# Shaping a nanobody against the strands and loop of a PqqD family protein

A phenylalanine on a target strand, met by a serine, an asparagine and a tyrosine from the nanobody's CDR2, is the landmark of this site. The target is a bacterial PqqD family protein, and the site also takes in a second phenylalanine and a short Pro-Thr-Thr loop.

Target sequence: MNRLHQLAINDEGFVFDPTTGESFTTNPTGLTILQGLRAQKSPSQIVEDLCADFEVQPEDAERDINDFIDVLRTHKLI

Starting nanobody (VHH): QVQLVESGGGLVQAGGSLRLSCAASGSTLSDYNIGWYRQAPGKQRELVAAISKDGNTYYADSVKGRFTLSRDNAKNTVYLQMNSLKPEDTAVYYCNVYGSGPYWGQGTQVTVSS

Predicted structure:
Amino acid sequence: MNRLHQLAINDEGFVFDPTTGESFTTNPTGLTILQGLRAQKSPSQIVEDLCADFEVQPEDAERDINDFIDVLRTHKLI
Amino acid sequence: QVQLVESGGGLVQAGGSLRLSCAASGSTLSDYNIGWYRQAPGKQRELVAAISKDGNTYYADSVKGRFTLSRDNAKNTVYLQMNSLKPEDTAVYYCNVYGSGPYWGQGTQVTVSS
């Protein structure tokens, strides 16, 4: 399972991991994805949120979600 | 190894203010993300606020608008200004350069009376 619930996240896209002391920043779309994953939203719900809040097509939103998940895996958060 | 010393705690009335200091030796604090944590008796240690080496900040919802982090690189020190203190802020406060490192110092006690 994942450690996303342990992350400290501000409204500007700053993400701090209190377990490791590491941090990263993300843009507004990444913040939406991260908060959706933390809230246990389905991929399709996150796609809807991205399309509603940004001017993106579903295919681009799906790609952005998959790319962000890879970033989370690289940081060993999932 | 970085050695961190917390100071500035004390007894204060509700609504009062304290400024905590986190001074380091053995390393330059400006190169690190710094977290302030607190632990009340019988509770888990929780992150209260963090400042990145790039100056980004995080505050827990319970302290937003009341606590402010700052750095003084010339003094190799990070400060936590705590305003509008509440009894629920009573805890031992710690600073740490590694959120899960093996060392937690003695901390500094903050006691807020009603």
């Amino acid at each position: 399972m994942n450690r996303l619930h342990q992350l400290a996240i501000n409204d500007e896209g700053f993400v701090f991991d209190p377990t490791t002391g590491e941090s990263f920043t993300t843009n507004p779309t990444g913040l939406t994805i991260l908060q959706g994953l933390r809230a246990q939203k389905s991929p399709s719900q996150i796609v809807e949120d991205l399309c509603a809040d940004f001017e993106v097509q579903p295919e681009d939103a799906e790609r952005d979600i998959n790319d962000f998940i890879d970033v989370l895996r690289t940081h060993k958060l999932i | 190894q970085v050695q961190l010393v917390e100071s500035g705690g004390g007894l204060v009335q509700a609504g009062g203010s304290l400024r905590l200091s986190c001074a380091a030796s053995g390393s330059t604090l400006s190169d690190y993300n710094i977290g302030w944590y607190r632990q009340a008796p019988g509770k888990q240690r929780e992150l209260v606020a963090a400042i990145s080496k790039d100056g980004n900040t995080y505050y827990a919802d319970s302290v937003k608008g009341r606590f402010t982090l700052s750095r003084d690189n010339a003094k190799n020190t990070v400060y936590l200004q705590m305003n509008s203190l509440k009894p629920e802020d009573t805890a031992v406060y710690y600073c740490n350069v590694y959120g899960s490192g093996p060392y937690w110092g003695q901390g500094t006690q903050v006691t807020v009376s009603s």

Every structure and effect on binding here comes from computation, and none has been measured. Numbering runs sequentially along each chain and follows no antibody scheme.

## CDR2 and the target's strands

The first mutant changes binder Asn56 to Ser and is predicted to destabilize the complex. Asn56 rests against target Phe14, and with serine there the nanobody has no reliable placement. The shorter side chain may fall short of the ring.

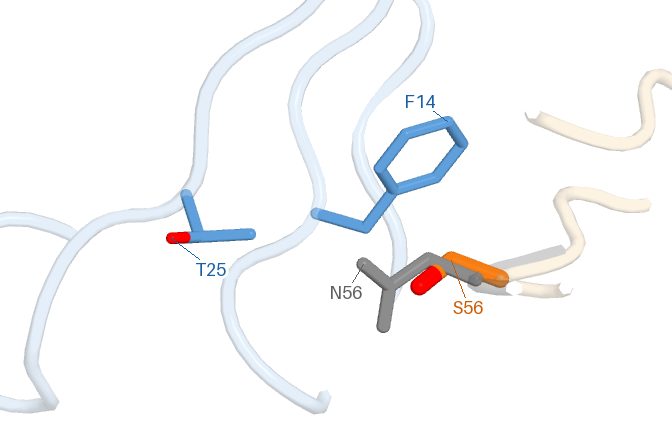
Asn56 to Ser beside target Phe14 and Thr25, with the old side chain in gray, the new one in orange and target residues in blue. Here and below, any dashes link polar atoms that lie close in one sampled model; the text goes by what most predictions agree on, which may be fewer bonds.

Combining Ala50 to Leu and Ser52 to Glu in CDR2 with Ser100 to Met in CDR3 gives far lower predicted affinity. Ala50 originally touches target Phe16 and Ser52 touches Phe14, while Ser100 has no lasting partner. A carboxylate beside an aromatic face could be costly, but the mutant's binding mode is uncertain and no single change can be blamed.

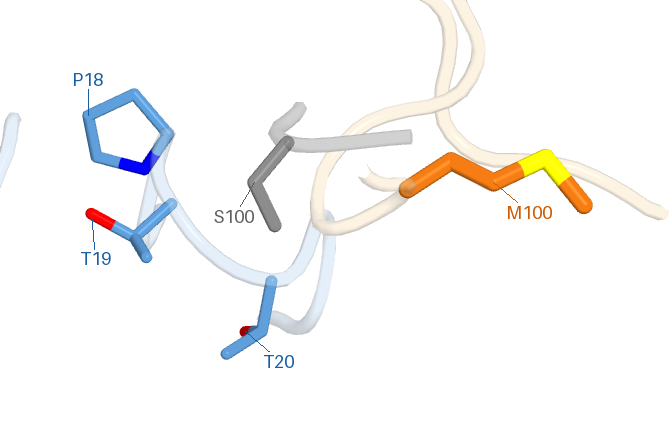
Ser100 to Met near target Pro18, Thr19 and Thr20, with the mutant overlaid on the earlier pose.

Ala50 to Leu alone leaves predicted affinity about the same, so alanine stays. Leucine reaches both target Phe14 and Phe16, but binder Tyr58 loses its contact with Phe14, which looks like an even trade. Leucine by itself therefore does not account for the previous result.

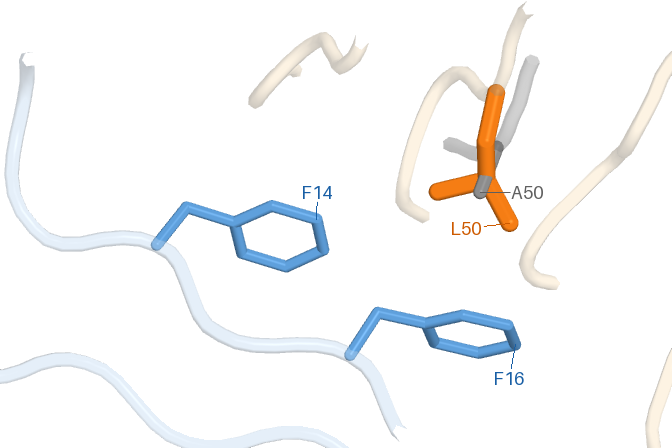
Ala50 to Leu beside target Phe14 and Phe16.

With Ala50 to Gly, the modelled interface deteriorates sharply. Glycine removes the methyl group that meets target Phe16 and makes the backbone more flexible, and no dependable complex emerges. Since alanine and leucine perform alike, the position seems to need some nonpolar side chain, with little to gain from extra bulk.

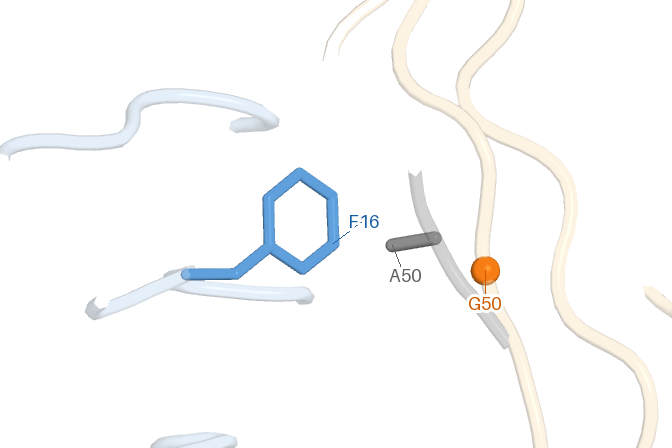
Ala50 to Gly beside target Phe16.

Thr57 to Ile and Tyr58 to Phe in CDR2, with Gly99 to Asp in CDR3, are predicted to stabilize the complex, giving a new best design so far. Position 57 keeps its hydrogen bond to target Asn10, which uses the binder's backbone and so can survive a side-chain swap. Phe58 covers target Ala8, Ile9 and Phe14 as tyrosine did, and Asp99 has no persistent contact. Framework Tyr37 gains a hydrogen bond to the backbone of target Pro18, but the contacts do not reveal which mutation helps.

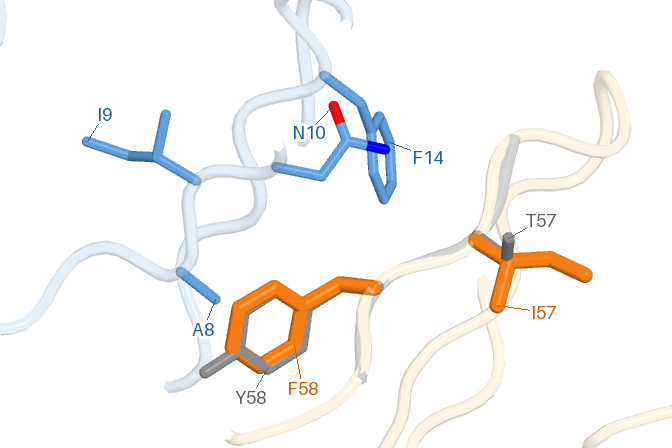
Tyr58 to Phe and Thr57 to Ile with target Ala8, Ile9, Asn10 and Phe14.

## Across the strands and the Pro-Thr-Thr loop

Changing Asn33 to Ser in CDR1 and Tyr98 to Phe in CDR3 is expected to reduce affinity greatly. Asn33 hydrogen-bonds to target Ser23 and the backbone of Gly21. Tyr98 lies along target Thr19, Thr20 and Gly21 and bonds to the backbone of Pro18 and Thr19. Removing both the amide and the phenolic hydroxyl plausibly undoes this polar network, and the mutant cannot be placed with confidence.

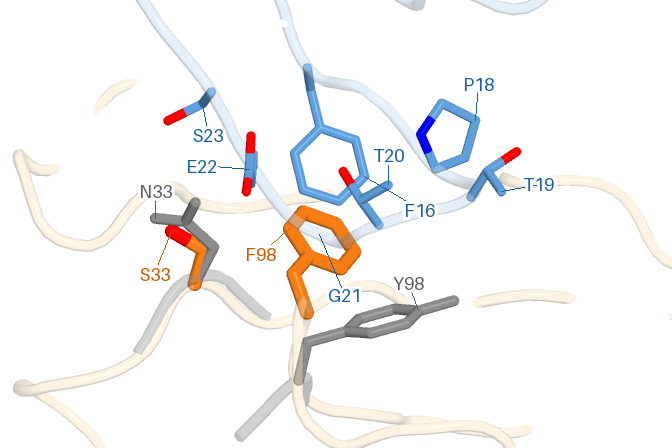
Tyr98 to Phe and Asn33 to Ser, overlaid on the earlier pose, with target Phe16 and Pro18 through Ser23.

Predicted affinity is also much lower for Asn56 to Met with Phe58 to Ile. Both original residues touch target Phe14, and Phe58 extends to Ala8 and Ile9. The mutant has no settled orientation, which suggests that hydrophobicity alone does not replace the shapes of this pair.

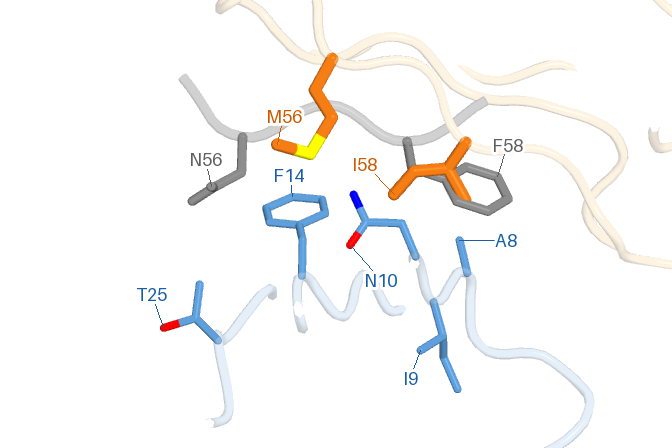
Phe58 to Ile and Asn56 to Met with target Ala8, Ile9, Asn10, Phe14 and Thr25.

With Tyr98 to Arg and Ser100 to Asp, the modelled interface improves, and both mutations are carried forward. Arg98 touches only target Thr20, giving up tyrosine's hydrogen bonds, and binder Tyr37 loses its bond to Pro18. In exchange, Asp100 settles against target Thr19 and bonds to it backbone to backbone, while Asp99 forms a similar bond with Pro18. The gain may come from CDR3 pairing its main chain with the target loop, though neither mutation is tested alone.

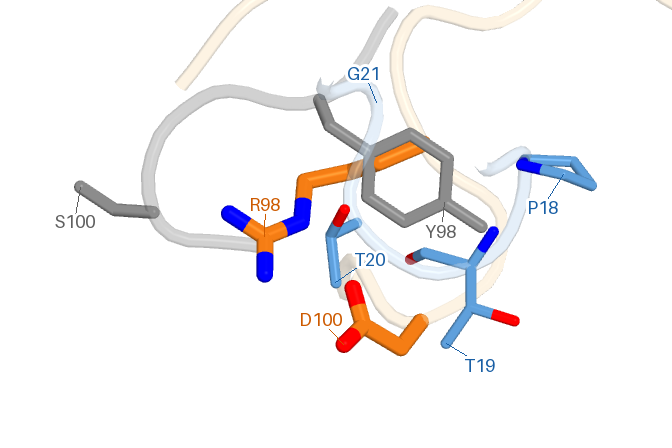
Tyr98 to Arg and Ser100 to Asp along target Pro18 through Gly21, with the old binder overlaid on the new pose.

Asn33 to Phe with Ser52 to Tyr is predicted to destabilize the complex severely. Asn33 sits against target Phe16 while bonding to Gly21 and Ser23, and a phenylalanine side chain cannot make those bonds. Tyrosine also puts a large ring where a small serine meets target Phe14. Lost bonds and crowding are both plausible, but there is no trustworthy structure to separate them.

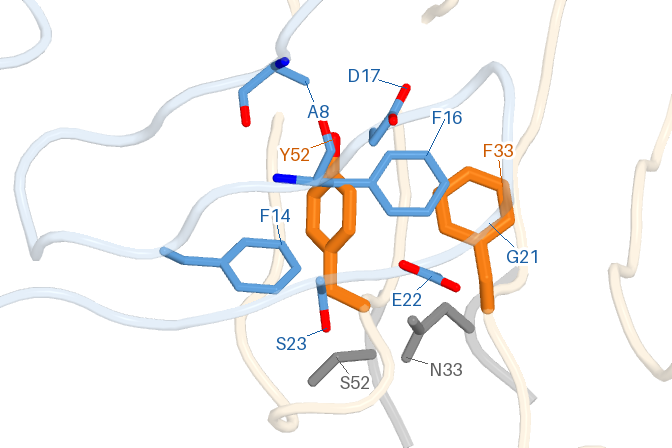
Ser52 to Tyr and Asn33 to Phe, overlaid on the earlier pose, with target residues including Phe14, Phe16, Gly21 and Ser23.

For Asn56 to Ile with Arg98 to Asn, predicted affinity is far lower. A branched hydrocarbon replaces the amide at target Phe14, and a much shorter side chain replaces the arginine at Thr20. The binding geometry becomes uncertain, and either change could be responsible.

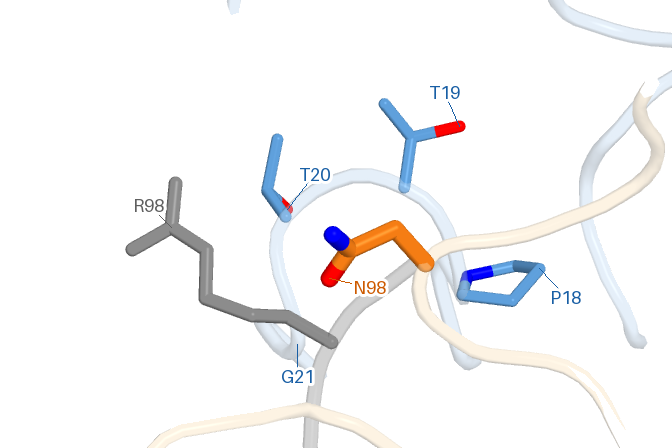
Arg98 to Asn beside target Pro18 through Gly21.

## CDR2 and CDR3 on either side of the site

Phe58 to Trp is expected to enhance affinity and joins the best design so far. Tryptophan keeps the contacts with target Ala8, Ile9 and Phe14, extends to Asn10 and adds a hydrogen bond to the backbone of Ile9. As the only mutation, it earns the credit. The likely reason is that indole offers both a broader flat surface and an NH donor, which suits a strand with accessible backbone.

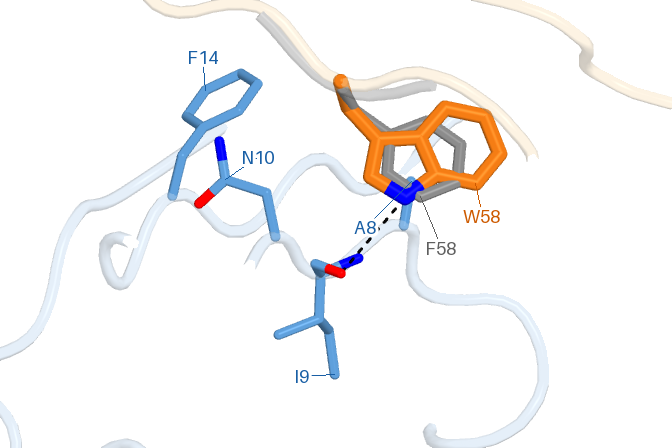
Phe58 to Trp with target Ala8, Ile9, Asn10 and Phe14.

Asn56 to Phe, Arg98 to Phe and Asp99 to Ser together make the modelled interface deteriorate greatly. Phe56 touches target Thr25 as well as Phe14, Phe98 spreads over Thr19 through Gly21, and binder Tyr37 regains its bond to Pro18. However, positions 99 and 100 lose their backbone bonds to the target loop. Wider aromatic contact apparently does not make up for that pairing.

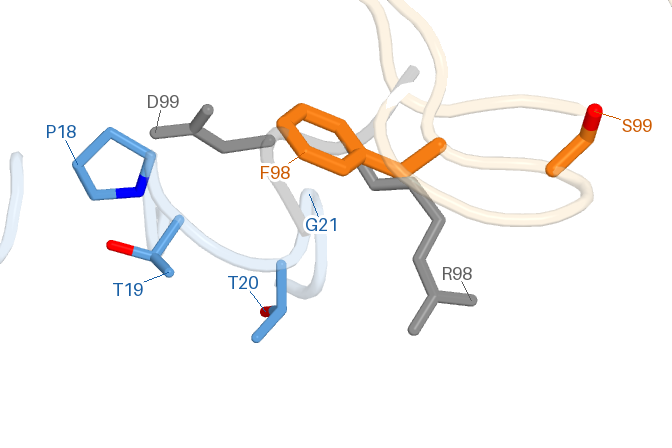
Arg98 to Phe and Asp99 to Ser along target Pro18 through Gly21, with the old binder overlaid on the new pose.

A mutant carrying Asn33 to Leu, Ser52 to Gly and Asp99 to Val has much lower predicted affinity. Leucine is close to asparagine in size but cannot reproduce its bonds to target Gly21 and Ser23. Glycine removes the side chain at target Phe14, and branched valine might disturb the backbone that now pairs with both Pro18 and Thr19. With no convincing docked arrangement, these remain possibilities.

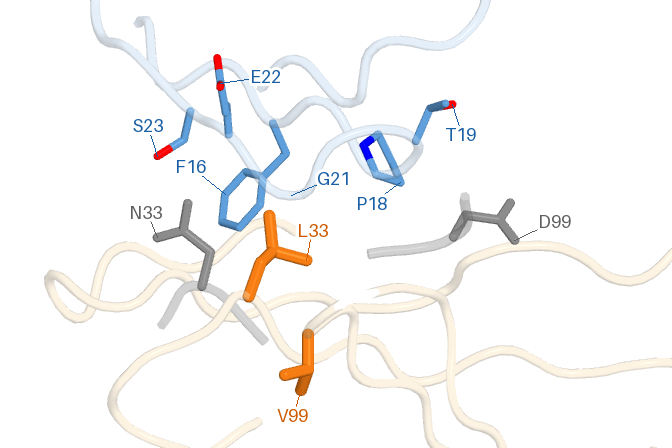
Asn33 to Leu and Asp99 to Val with target residues including Phe16, Pro18, Thr19, Gly21 and Ser23.

Trp58 to Tyr, Arg98 to Phe and Asp100 to Ser are expected to reduce affinity sharply. Tyr58 retains target Ala8, Ile9 and Phe14 but loses the Asn10 contact and the bond to Ile9. Phe98 lies along target Pro18 through Gly21 and binder Tyr37 bonds to Pro18, yet the backbone pairing at 99 and 100 disappears again. Losses on both sides of the site probably contribute.

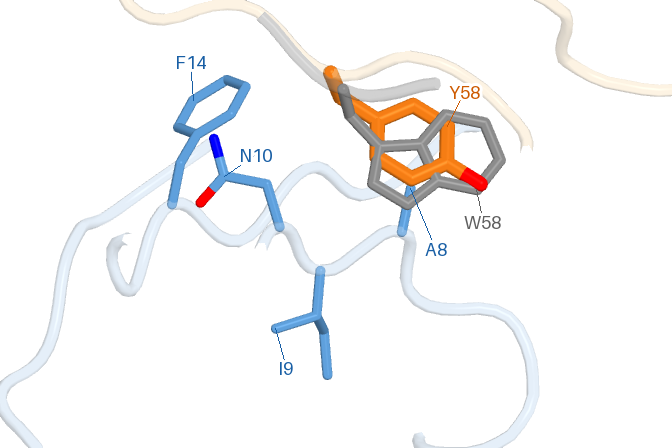
Trp58 to Tyr with target Ala8, Ile9, Asn10 and Phe14.

Ser52 to Ala, with Val97 to Tyr and Arg98 to Tyr in CDR3, is predicted to destabilize the complex. Ala52 still meets target Phe14, while Tyr97 finds no stable partner where valine grazed Gly21. Tyr98 recovers its bonds to the backbone of target Pro18 and Thr19, but Asp99 loses its own, and framework Leu47 loses contact with Pro18. Tyr98 and the backbone of Asp99 may be competing for the same stretch of loop.

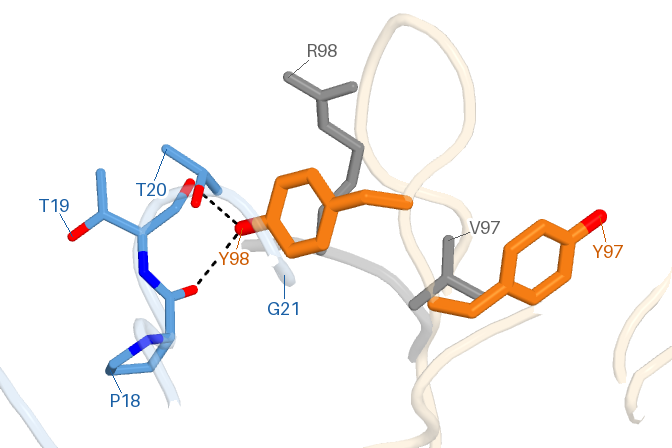
Arg98 to Tyr and Val97 to Tyr along target Pro18 through Gly21, with the old binder overlaid on the new pose.

After Arg98 to Glu and Asp99 to Gly, the modelled interface deteriorates severely. Both new residues only brush target Pro18 through Gly21, and position 99 loses its backbone bonds, although binder Tyr37 bonds to Pro18 once more. The charge reversal, glycine's flexibility or both may loosen CDR3.

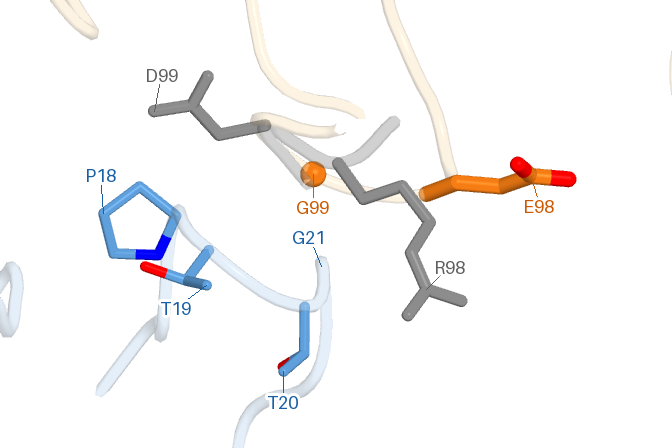
Arg98 to Glu and Asp99 to Gly along target Pro18 through Gly21.

## The whole interface

The best design overall is the one completed by Phe58 to Trp, and its predicted affinity is far higher than the starting nanobody's. Relative to the start it carries Thr57 to Ile, Tyr58 to Trp, Tyr98 to Arg, Gly99 to Asp and Ser100 to Asp, and its interface is modelled with confidence.

Final sequence: QVQLVESGGGLVQAGGSLRLSCAASGSTLSDYNIGWYRQAPGKQRELVAAISKDGNIWYADSVKGRFTLSRDNAKNTVYLQMNSLKPEDTAVYYCNVRDDGPYWGQGTQVTVSS

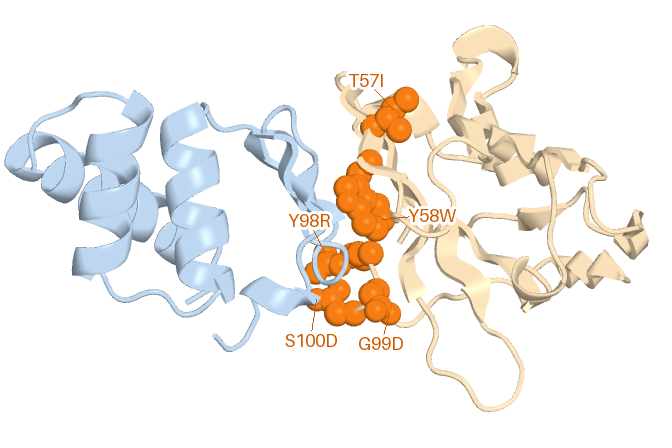
The final complex, with the target in pale blue, the binder in pale orange and side chains that differ from the start as orange spheres.

Over the target's strands, the predictions favor tryptophan at binder position 58, covering Ala8 through Asn10 and Phe14 and bonding to the Ile9 backbone. Position 57 contributes through its main chain. Around the target's two phenylalanines, they favor a nonpolar side chain at 50, where alanine is enough, and keeping Asn56, a small residue at 52 and the Asn33 amide that bonds to Gly21 and Ser23. The evidence for 33 and 52 comes only from combined mutations.

At the target loop, the predictions favor Arg98, Asp99 and Asp100 as a set, with the CDR3 backbone paired to Pro18 and Thr19 and framework Tyr37 and Leu47 resting against Pro18. They argue against glycine at 50, serine at 56 and combinations that swap either asparagine for a hydrophobic residue. They also disfavor CDR3 changes that gain aromatic contact at 98 at the expense of backbone pairing.